# Designing a minibinder for 5-oxoprolinase subunit B

The target was subunit B of 5-oxoprolinase from Bacillus subtilis. Its binding site combined strands bearing aromatic and other nonpolar side chains with loops containing phenylalanines, prolines and arginines.

Target sequence: MTVRYQIEQLGDSAMMIRFGEEINEQVNGIVHAAAAYIEEQPFPGFIECIPAFTSLTVFYDMYEVYKHLPQGISSPFESVKRDVEERLAEIAEDYEVNRRIVEIPVCYGGEFGPDLEEVAKINQLSPEEVIDIHTNGEYVVYMLGFAPGFPFLGGMSKRIAAPRKSSPRPSIPAGSVGIAGLQTGVYPISTPGGWQLIGKTPLALFRPQENPPTLLRAGDIVKFVRISEKDYHAYKEESN

Starting binder, 64 residues in three helices: MEEFYKKLSKDDQQKFAIRYDALDKKYFDKGMELIKRGGYTFSDFRRLQRQFNAEFDELIKKFQ

Computed backbone of the complex, before any changes:
Amino acid sequence: MTVRYQIEQLGDSAMMIRFGEEINEQVNGIVHAAAAYIEEQPFPGFIECIPAFTSLTVFYDMYEVYKHLPQGISSPFESVKRDVEERLAEIAEDYEVNRRIVEIPVCYGGEFGPDLEEVAKINQLSPEEVIDIHTNGEYVVYMLGFAPGFPFLGGMSKRIAAPRKSSPRPSIPAGSVGIAGLQTGVYPISTPGGWQLIGKTPLALFRPQENPPTLLRAGDIVKFVRISEKDYHAYKEESN
Amino acid sequence: MEEFYKKLSKDDQQKFAIRYDALDKKYFDKGMELIKRGGYTFSDFRRLQRQFNAEFDELIKKFQ
């Protein structure tokens, strides 16, 4: 298939690739495929891709690109543009709508999810029903924002919605899985917060020493998978 | 952030948590609004990020 796009320069160290003119999930899927392809085979000087709903911004080190300019090309922007266009042509041969699925193991309830029973009570459900609904969902990562690696997830059932706590916790452990309004999410670092905590994952969502430092990326599909407390500790021991 | 928390009294930790949660909610709601509209640009989201960072910095200063 042919990928339609337009590239515009953003200063001397970035460019924006605009895909399509209509806002839909197919265009969003192409954005995320393009980001993944570039990230898996980066050009010299590549720093990062930041996807939006219908566009992709590519950041690069202008000086590193300049050191590797091809014959007949006099600007870093044109060099990166050519490289990006070649990669996008390759994507047109391979792309199918199969977003990356990230399974996140979660131990629910007890000390791992101290608000699970409250969420259940608010919705006139059992704690087991809350867990079943939460784990049966497929959650799209729309963006990462504000707190490092905190995902904007869509797709949580309103049957398990719960308001933020009126008295937020001063410190929520990293890995805590929560509900706030119609949203679910995972705290990638310890912060204060008012989300209702229903479980905890042993996976590190933010690993500042790694590249990329975040487990999740925009476009991922998250599935929460229930694990036992025993399995939670086994995961933590393997990580250490 | 964690080292910042440790320096606060328990009373100030709770006051900070209330204000941080309100700030988080404010910007999370703005981010979801942009996503729901579907017509946002990278600049729009980066503008929200900068606004959040500025308000977060001011919040930190109030507790130093």
């Amino acid at each position: 298939m042919t990928v339609r796009y337009q590239i515009e320069q953003l200063g001397d160290s970035a460019m924006m690739i605009r895909f399509g003119e209509e806002i839909n999930e197919q265009v969003n899927g192409i954005v995320h495929a393009a980001a993944a392809y570039i990230e898996e085979q980066p050009f010299p000087g590549f720093i990062e891709c930041i996807p939006a709903f219908t566009s992709l911004t590519v950041f690069y080190d202008m000086y590193e690109v300049y050191k590797h300019l091809p014959q007949g090309i006099s600007s870093p922007f044109e060099s990166v543009k050519r490289d990006v266009e070649e990669r996008l042509a390759e994507i047109a041969e391979d792309y199918e709508v199969n977003r990356r699925i990230v399974e996140i193991p979660v131990c629910y309830g007890g000390e791992f999810g101290p608000d699970l029973e409250e969420v259940a009570k608010i919705n006139q459900l059992s704690p087991e029903e809350v867990i079943d609904i939460h784990t049966n969902g497929e959650y799209v990562v729309y963006m990462l924002g504000f707190a490092p690696g905190f995902p904007f997830l869509g797709g949580m059932s309103k049957r398990i919605a719960a308001p933020r706590k009126s008295s937020p916790r001063p410190s929520i452990p990293a890995g805590s899985v929560g509900i706030a309004g119609l949203q679910t999410g995972v705290y990638p670092i310890s912060t204060p917060g008012g989300w209702q905590l229903i479980g905890k994952t042993p996976l590190a969502l933010f690993r500042p020493q790694e590249n990329p430092p975040t487990l999740l990326r925009a476009g991922d599909i998250v599935k929460f998978v229930r694990i036992s407390e025993k399995d939670y500790h086994a995961y933590k021991e393997e990580s250490n | 952030m964690e080292e910042f928390y440790k320096k606060l009294s328990k009373d100030d930790q709770q006051k900070f948590a209330i204000r941080y949660d309100a700030l988080d909610k404010k910007y999370f709601d703005k981010g979801m609004e942009l996503i729901k509209r579907g017509g946002y640009t990278f600049s729009d989201f980066r503008r929200l990020q900068r606004q959040f960072n500025a308000e977060f910095d001011e919040l930190i200063k109030k507790f130093q």

Each candidate was made from the running best and compared with it. Substitutions always refer to the binder. All structures and outcomes here were computed, and none was tested in the laboratory.

Candidate 1. The substitutions p.Tyr5Met and p.Lys25Ala replaced a helix 1 tyrosine lying against target Pro192 and a helix 2 lysine beside target Arg164. Predicted binding improved, making this the running best. Met5 reached target Pro170 as well as Pro192, while Ala25 still touched Arg164. A flexible methionine may fit the prolines better, and alanine may relieve repulsion between positive charges, but neither was tested alone.

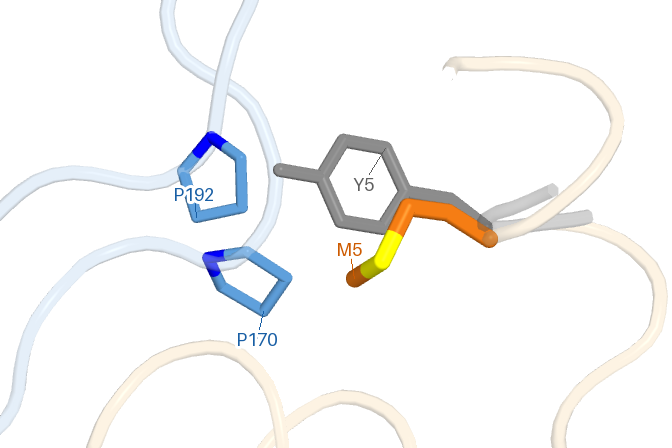
The p.Tyr5Met substitution by target Pro170 and Pro192, with the old side chain gray, the new one orange and target residues blue. Dashes in these pictures mark polar contacts in a single prediction; the description keeps to bonds found in a majority of the models.

Candidate 2. In helix 2, p.Phe28Tyr altered a ring nestled against target Phe152, Gln183 and Trp195, while p.Tyr40Leu replaced a loop residue contacting target His32, Pro51 and Met143. Predicted binding was weaker. Tyr28 hydrogen-bonded to Gln183, but Leu40 kept only the Met143 contact. Either burying a hydroxyl or losing the loop's hydrogen bonds could have been responsible.

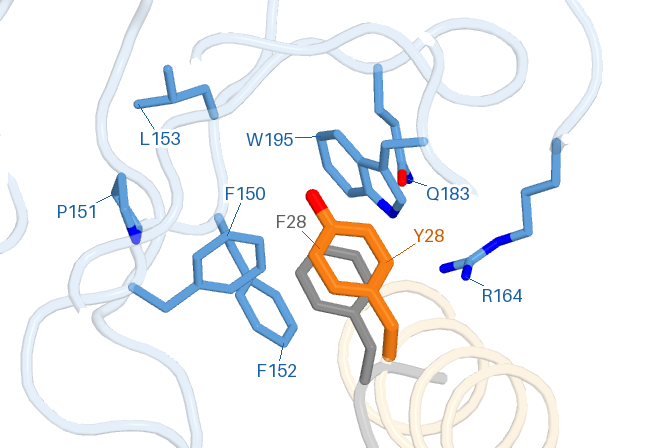
The p.Phe28Tyr substitution among target Phe150, Phe152, Gln183 and Trp195.

Candidate 3. This candidate paired p.Gly38Phe, at a loop glycine grazing target Ala52, with p.Asn53Ile, at a helix 3 position lacking steady target contact. Predicted binding was reduced. Phe38 reached target Arg18 and Phe19, but binder Tyr20, Met32 and Phe45 each gave up contact elsewhere. The loop may have needed glycine's backbone freedom.

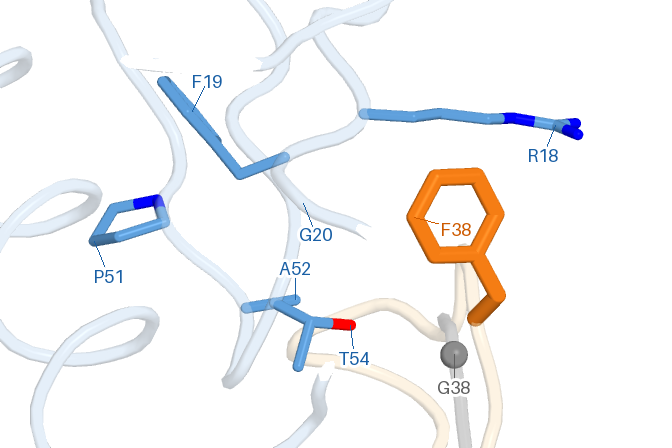
The p.Gly38Phe substitution near target Arg18, Phe19 and Ala52.

Candidate 4. Here p.Asp24Phe removed a helix 2 salt bridge to target Arg164, and p.Gln49Gly removed a helix 3 side chain resting on target Phe146. Predicted binding was slightly stronger, and both were carried forward. Phe24 settled against target Phe146, Phe150 and Trp195, while Gly49 hardly reached Phe146. Aromatic packing plausibly outweighed the lost salt bridges, which included that of binder Asp21.

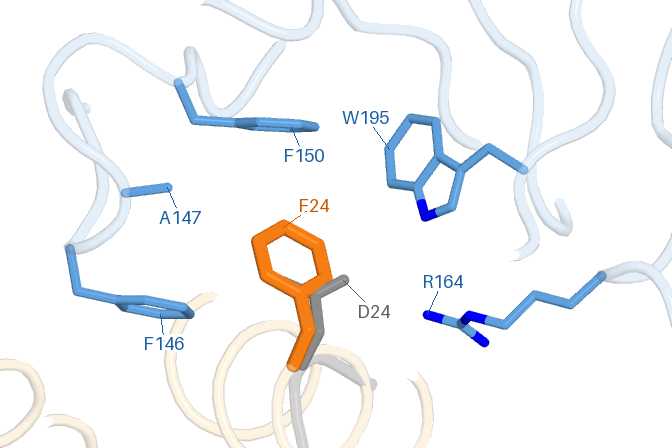
The p.Asp24Phe substitution beside target Phe146, Phe150, Arg164 and Trp195.

Candidate 5. Neighbors in helix 2 changed through p.Gly31Lys and p.Met32His. The glycine had skimmed target Phe152, and the methionine had lain against Phe152 and Gln183. Predicted binding was far weaker. Lys31 pressed on target Phe146 and Phe152, and His32 hydrogen-bonded to Gln183 but left Phe152. Charged or polar groups probably paid heavily for shedding water at this aromatic surface.

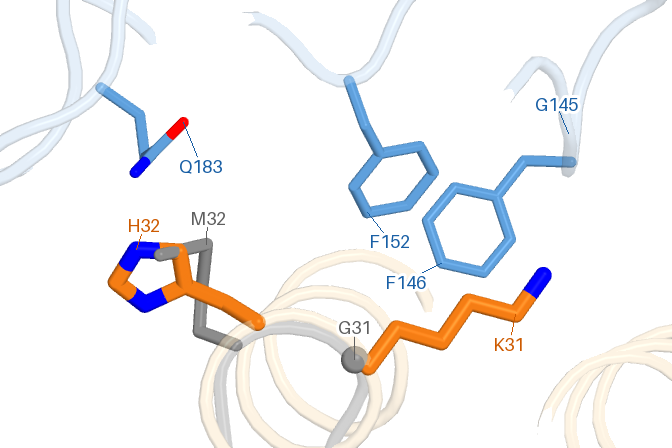
The p.Met32His and p.Gly31Lys substitutions near target Phe146, Phe152 and Gln183.

Candidate 6. With p.Phe24Asp and p.Ala25Lys, the starting residues replaced a ring on target Phe146, Phe150 and Trp195 and an alanine just touching target Arg164. Predicted binding was probably reduced. Binder Asp24 and Asp21 both formed salt bridges with Arg164, and Lys25 lay against it. These apparently did not repay the lost aromatic packing, although the lysine may also have contributed.

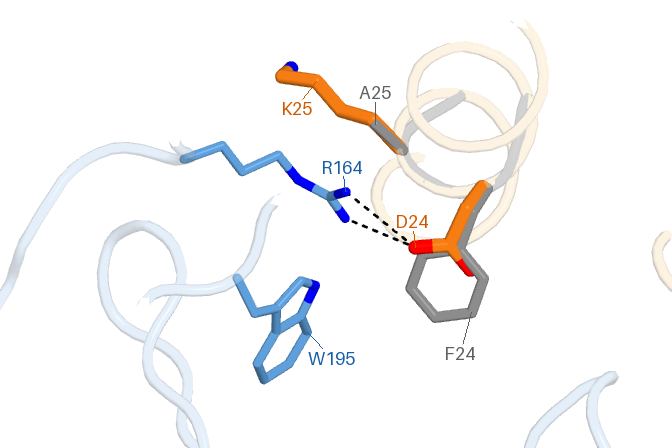
The p.Phe24Asp and p.Ala25Lys substitutions by target Arg164 and Trp195.

Candidate 7. This candidate combined p.Asp12Asn in helix 2 with p.Phe42Gln and p.Ser43Ala in helix 3. Of the old residues, only Phe42 steadily touched the target, at Met143. Predicted binding was essentially unchanged, so the running best stood. Gln42 merely brushed target Ile50, Pro51 and Met143, and the others stayed clear, suggesting that the ring contributed little.

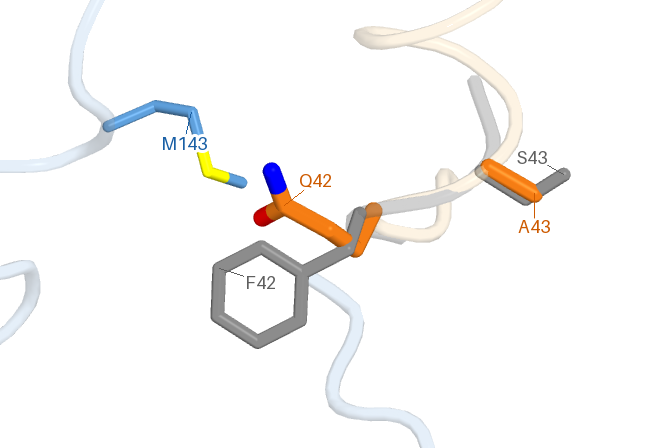
The p.Phe42Gln and p.Ser43Ala substitutions near target Met143.

Candidate 8. Neither p.Lys36Asp in helix 2 nor p.Phe56Leu in helix 3 replaced a residue in steady contact with the target. Predicted binding was stronger, giving a new running best. The new residues also made no lasting contact, although binder Gln13 now reached target Pro170 and binder Phe42 reached target Thr57. The contacts did not clearly explain the gain.

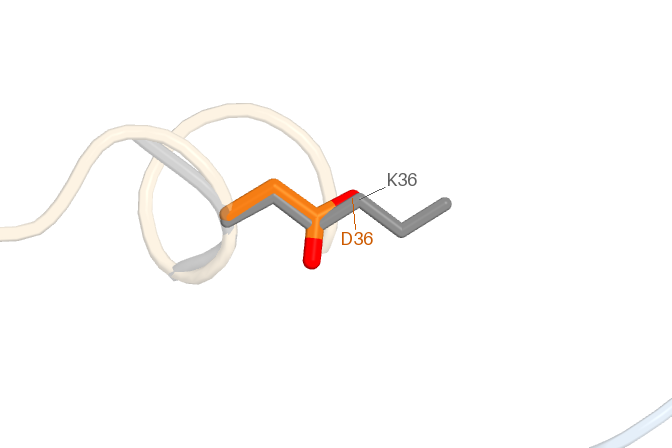
The p.Lys36Asp substitution, with no target residue near enough to be drawn.

Candidate 9. The pair p.Phe42Glu and p.Ser43Ala replaced a ring now lying on target Ile50, Thr57, Phe59 and Met143 and a serine grazing target Leu10. Predicted binding stayed about level, and neither was kept. Glu42 retained only Met143, and Ala43 had no steady partner. Even with its broader contacts, the ring appeared dispensable.

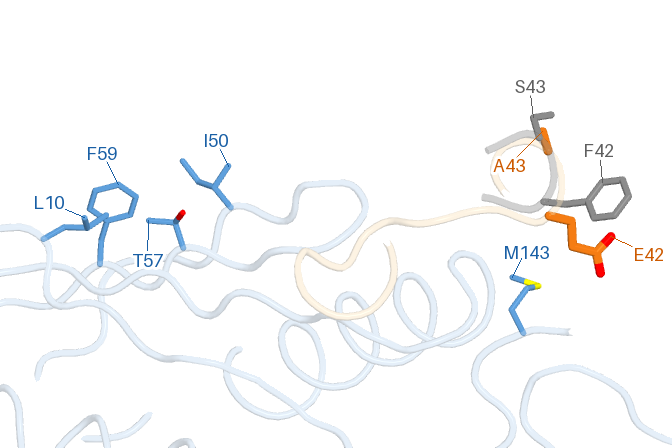
The p.Phe42Glu and p.Ser43Ala substitutions by target Leu10, Ile50, Phe59 and Met143.

Candidate 10. Here p.Ser9Thr changed a loop residue without a steady partner, and p.Phe42Tyr added a hydroxyl to the ring on target Ile50, Thr57, Phe59 and Met143. Predicted binding was effectively unchanged, leaving the running best in place. Tyr42 kept those neighbors and Thr9 gained none, consistent with conservative changes at tolerant positions.

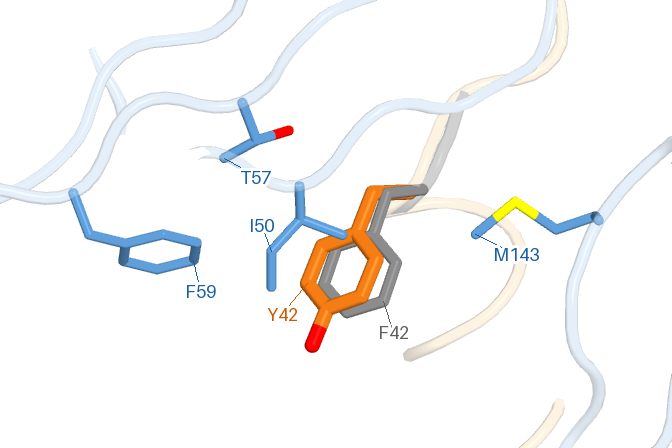
The p.Phe42Tyr substitution among target Ile50, Thr57, Phe59 and Met143.

Candidate 11. The substitution p.Gly39Asn altered a loop glycine whose backbone hydrogen-bonded to target Arg18 and Glu21, while p.Phe42Thr removed the ring from the target patch around Ile50. Predicted binding was much the same, and neither was retained. Asn39 lost those bonds, whereas Thr42 touched Ile50 and hydrogen-bonded to the backbone of target Pro51. Gains and losses may have balanced.

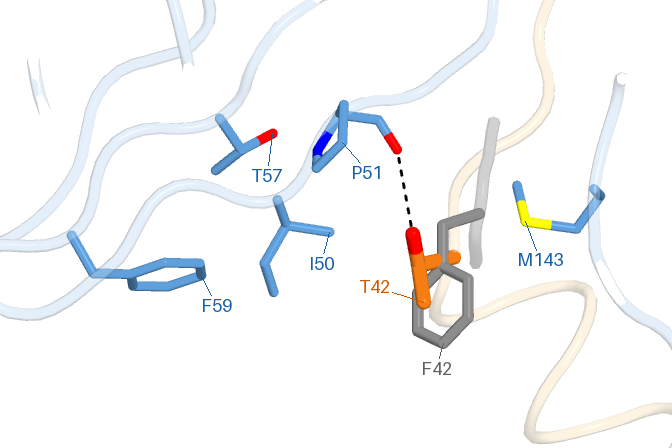
The p.Phe42Thr substitution near target Ile50, Pro51 and Met143.

Candidate 12. In helix 2, p.Met32Trp enlarged a residue on target Phe152 and Gln183, and p.Ile35Gly stripped a side chain from target Tyr142 and Phe152. The result was weaker predicted binding. The binder shifted, with Trp32 also reaching target Ile23 and Phe53, and Gly35 forming a backbone hydrogen bond with Phe53. Tryptophan's bulk, lost isoleucine packing or glycine's tendency to loosen helices could each have mattered.

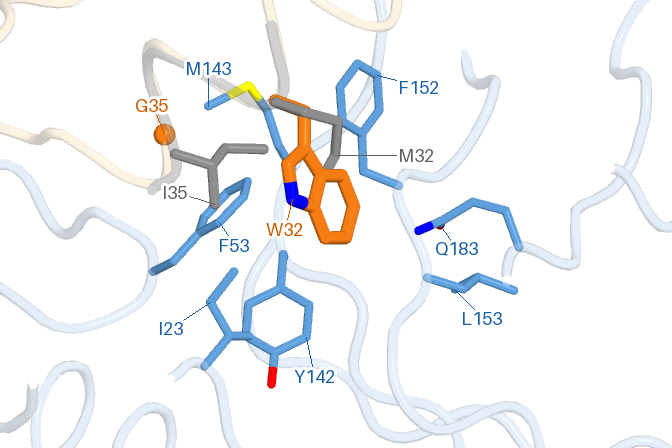
The p.Met32Trp and p.Ile35Gly substitutions by target Ile23, Phe53, Tyr142 and Phe152.

Candidate 13. Also in helix 2, p.Ala17Trp replaced a small residue on target Pro170, and p.Phe28Tyr modified the ring among target Phe150, Phe152, Gln183 and Trp195. Predicted binding was greatly reduced. Tyr28 kept those partners, while Trp17 covered target Pro170 and Pro192, both of which binder Met5 lost. Tryptophan may have crowded out the methionine, and the hydroxyl was again suspect, as in candidate 2.

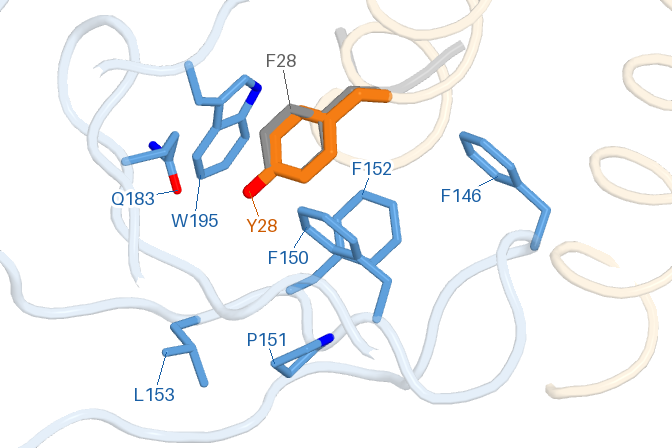
The p.Phe28Tyr substitution surrounded by target Phe146, Phe150, Phe152, Gln183 and Trp195.

Candidate 14. This candidate joined p.Met5Tyr, at the methionine on target Pro170 and Pro192, with p.Phe24Trp, at the ring then on target Phe146 and Phe150. Predicted binding weakened. Tyr5 touched both prolines and hydrogen-bonded to Pro170's backbone, but binder Glu2 lost its bond to target Ser190. Trp24 exchanged Phe146 for target Trp195. Either larger side chain may have fitted less well.

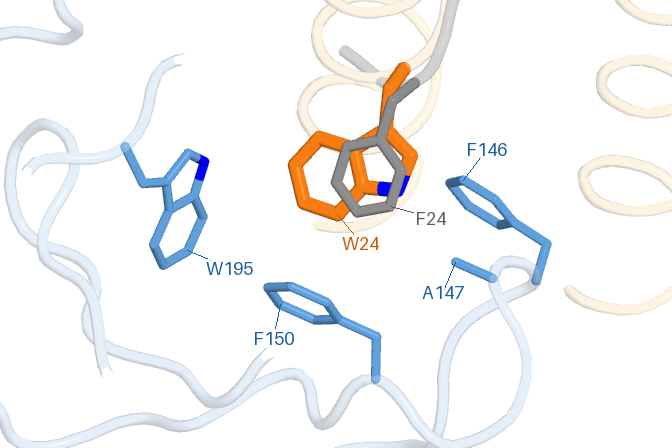
The p.Phe24Trp substitution beside target Phe146, Phe150 and Trp195.

Candidate 15. The loop substitutions p.Gly39Ala and p.Tyr40Pro came with p.Lys61Arg, off the interface in helix 3. Gly39 had hydrogen-bonded to target Arg18 and Glu21, and Tyr40 had contacted target Ile23, Phe53, Tyr142 and Met143. Predicted binding was reduced. Ala39 only grazed target Ala52 and Thr54, Pro40 kept just Phe53, and Arg61 stayed clear. Losing the tyrosine and stiffening the loop were both plausible causes.

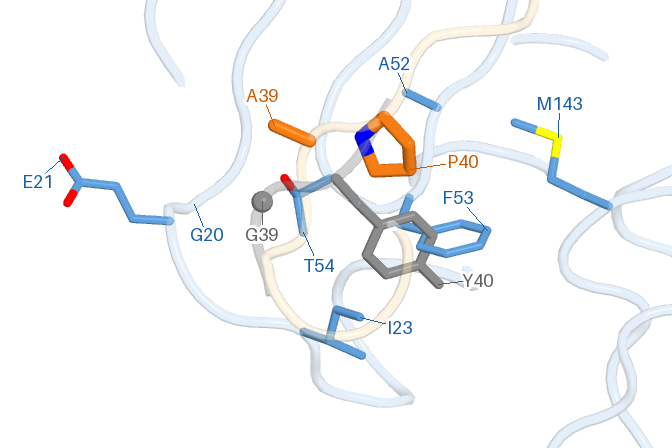
The p.Tyr40Pro and p.Gly39Ala substitutions near target Glu21, Ile23, Phe53 and Met143.

Candidate 16. Here p.Met32Leu changed the residue on target Phe152 and Gln183, p.Phe42Lys replaced the ring on target Ile50, Thr57, Phe59 and Met143, and p.Ser43Ala replaced the serine near target Leu10. Predicted binding improved slightly, and all were kept. Leu32 preserved methionine's partners, Lys42 touched only Met143, and Ala43 had no steady contact, while binder Ile35 gained target Ala52 and Phe53. Leucine may have seated the helix better, but its effect was not isolated.

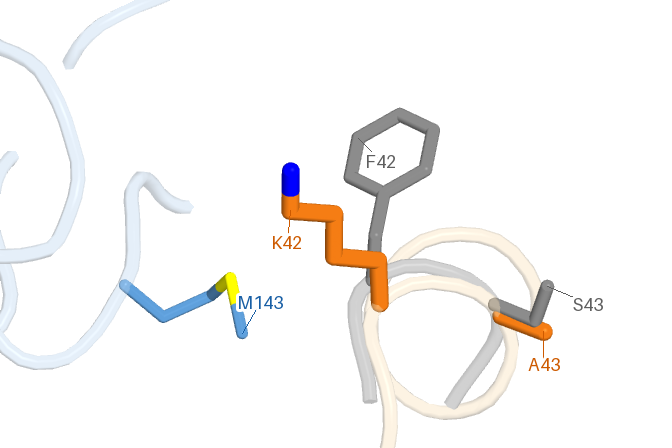
The p.Phe42Lys and p.Ser43Ala substitutions by target Met143.

Candidate 16 was the overall best, with a confidently modelled interface and far stronger predicted binding than the start. It carried p.Tyr5Met, p.Asp24Phe, p.Lys25Ala, p.Met32Leu, p.Lys36Asp, p.Phe42Lys, p.Ser43Ala, p.Gln49Gly and p.Phe56Leu.

Final sequence: MEEFMKKLSKDDQQKFAIRYDALFAKYFDKGLELIDRGGYTKADFRRLGRQFNAELDELIKKFQ

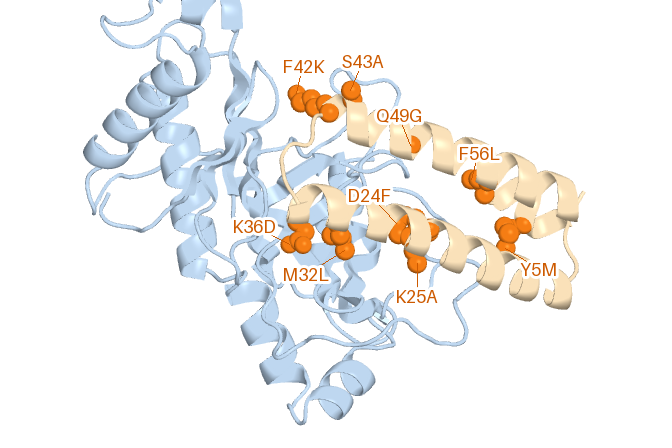
The whole final complex, with the target pale blue, the binder pale orange and side chains that differ from the start as orange spheres.

The predictions favored a nonpolar face on binder helix 2: phenylalanines at 24 and 28 against target Phe146, Phe150 and Trp195, and medium-sized hydrophobic residues at 32 and 35 against target Phe152. They also favored binder Met5 on the target's prolines, small residues at binder positions 17, 25 and 31, and a loop retaining Gly38, Gly39 and Tyr40. Binder Gln14 and Asp21 supplied polar contacts to target Ser167 and Arg164, respectively, but were never varied. Binder position 42 tolerated aromatic, polar and charged residues alike.

Because substitutions came in groups, these preferences remained inferences. The changes to avoid, as predicted, were added polarity at binder positions 24, 28, 31 and 32, tryptophan at 17, 24 or 32, glycine at 35, bulk at 38 and loss of the tyrosine at 40.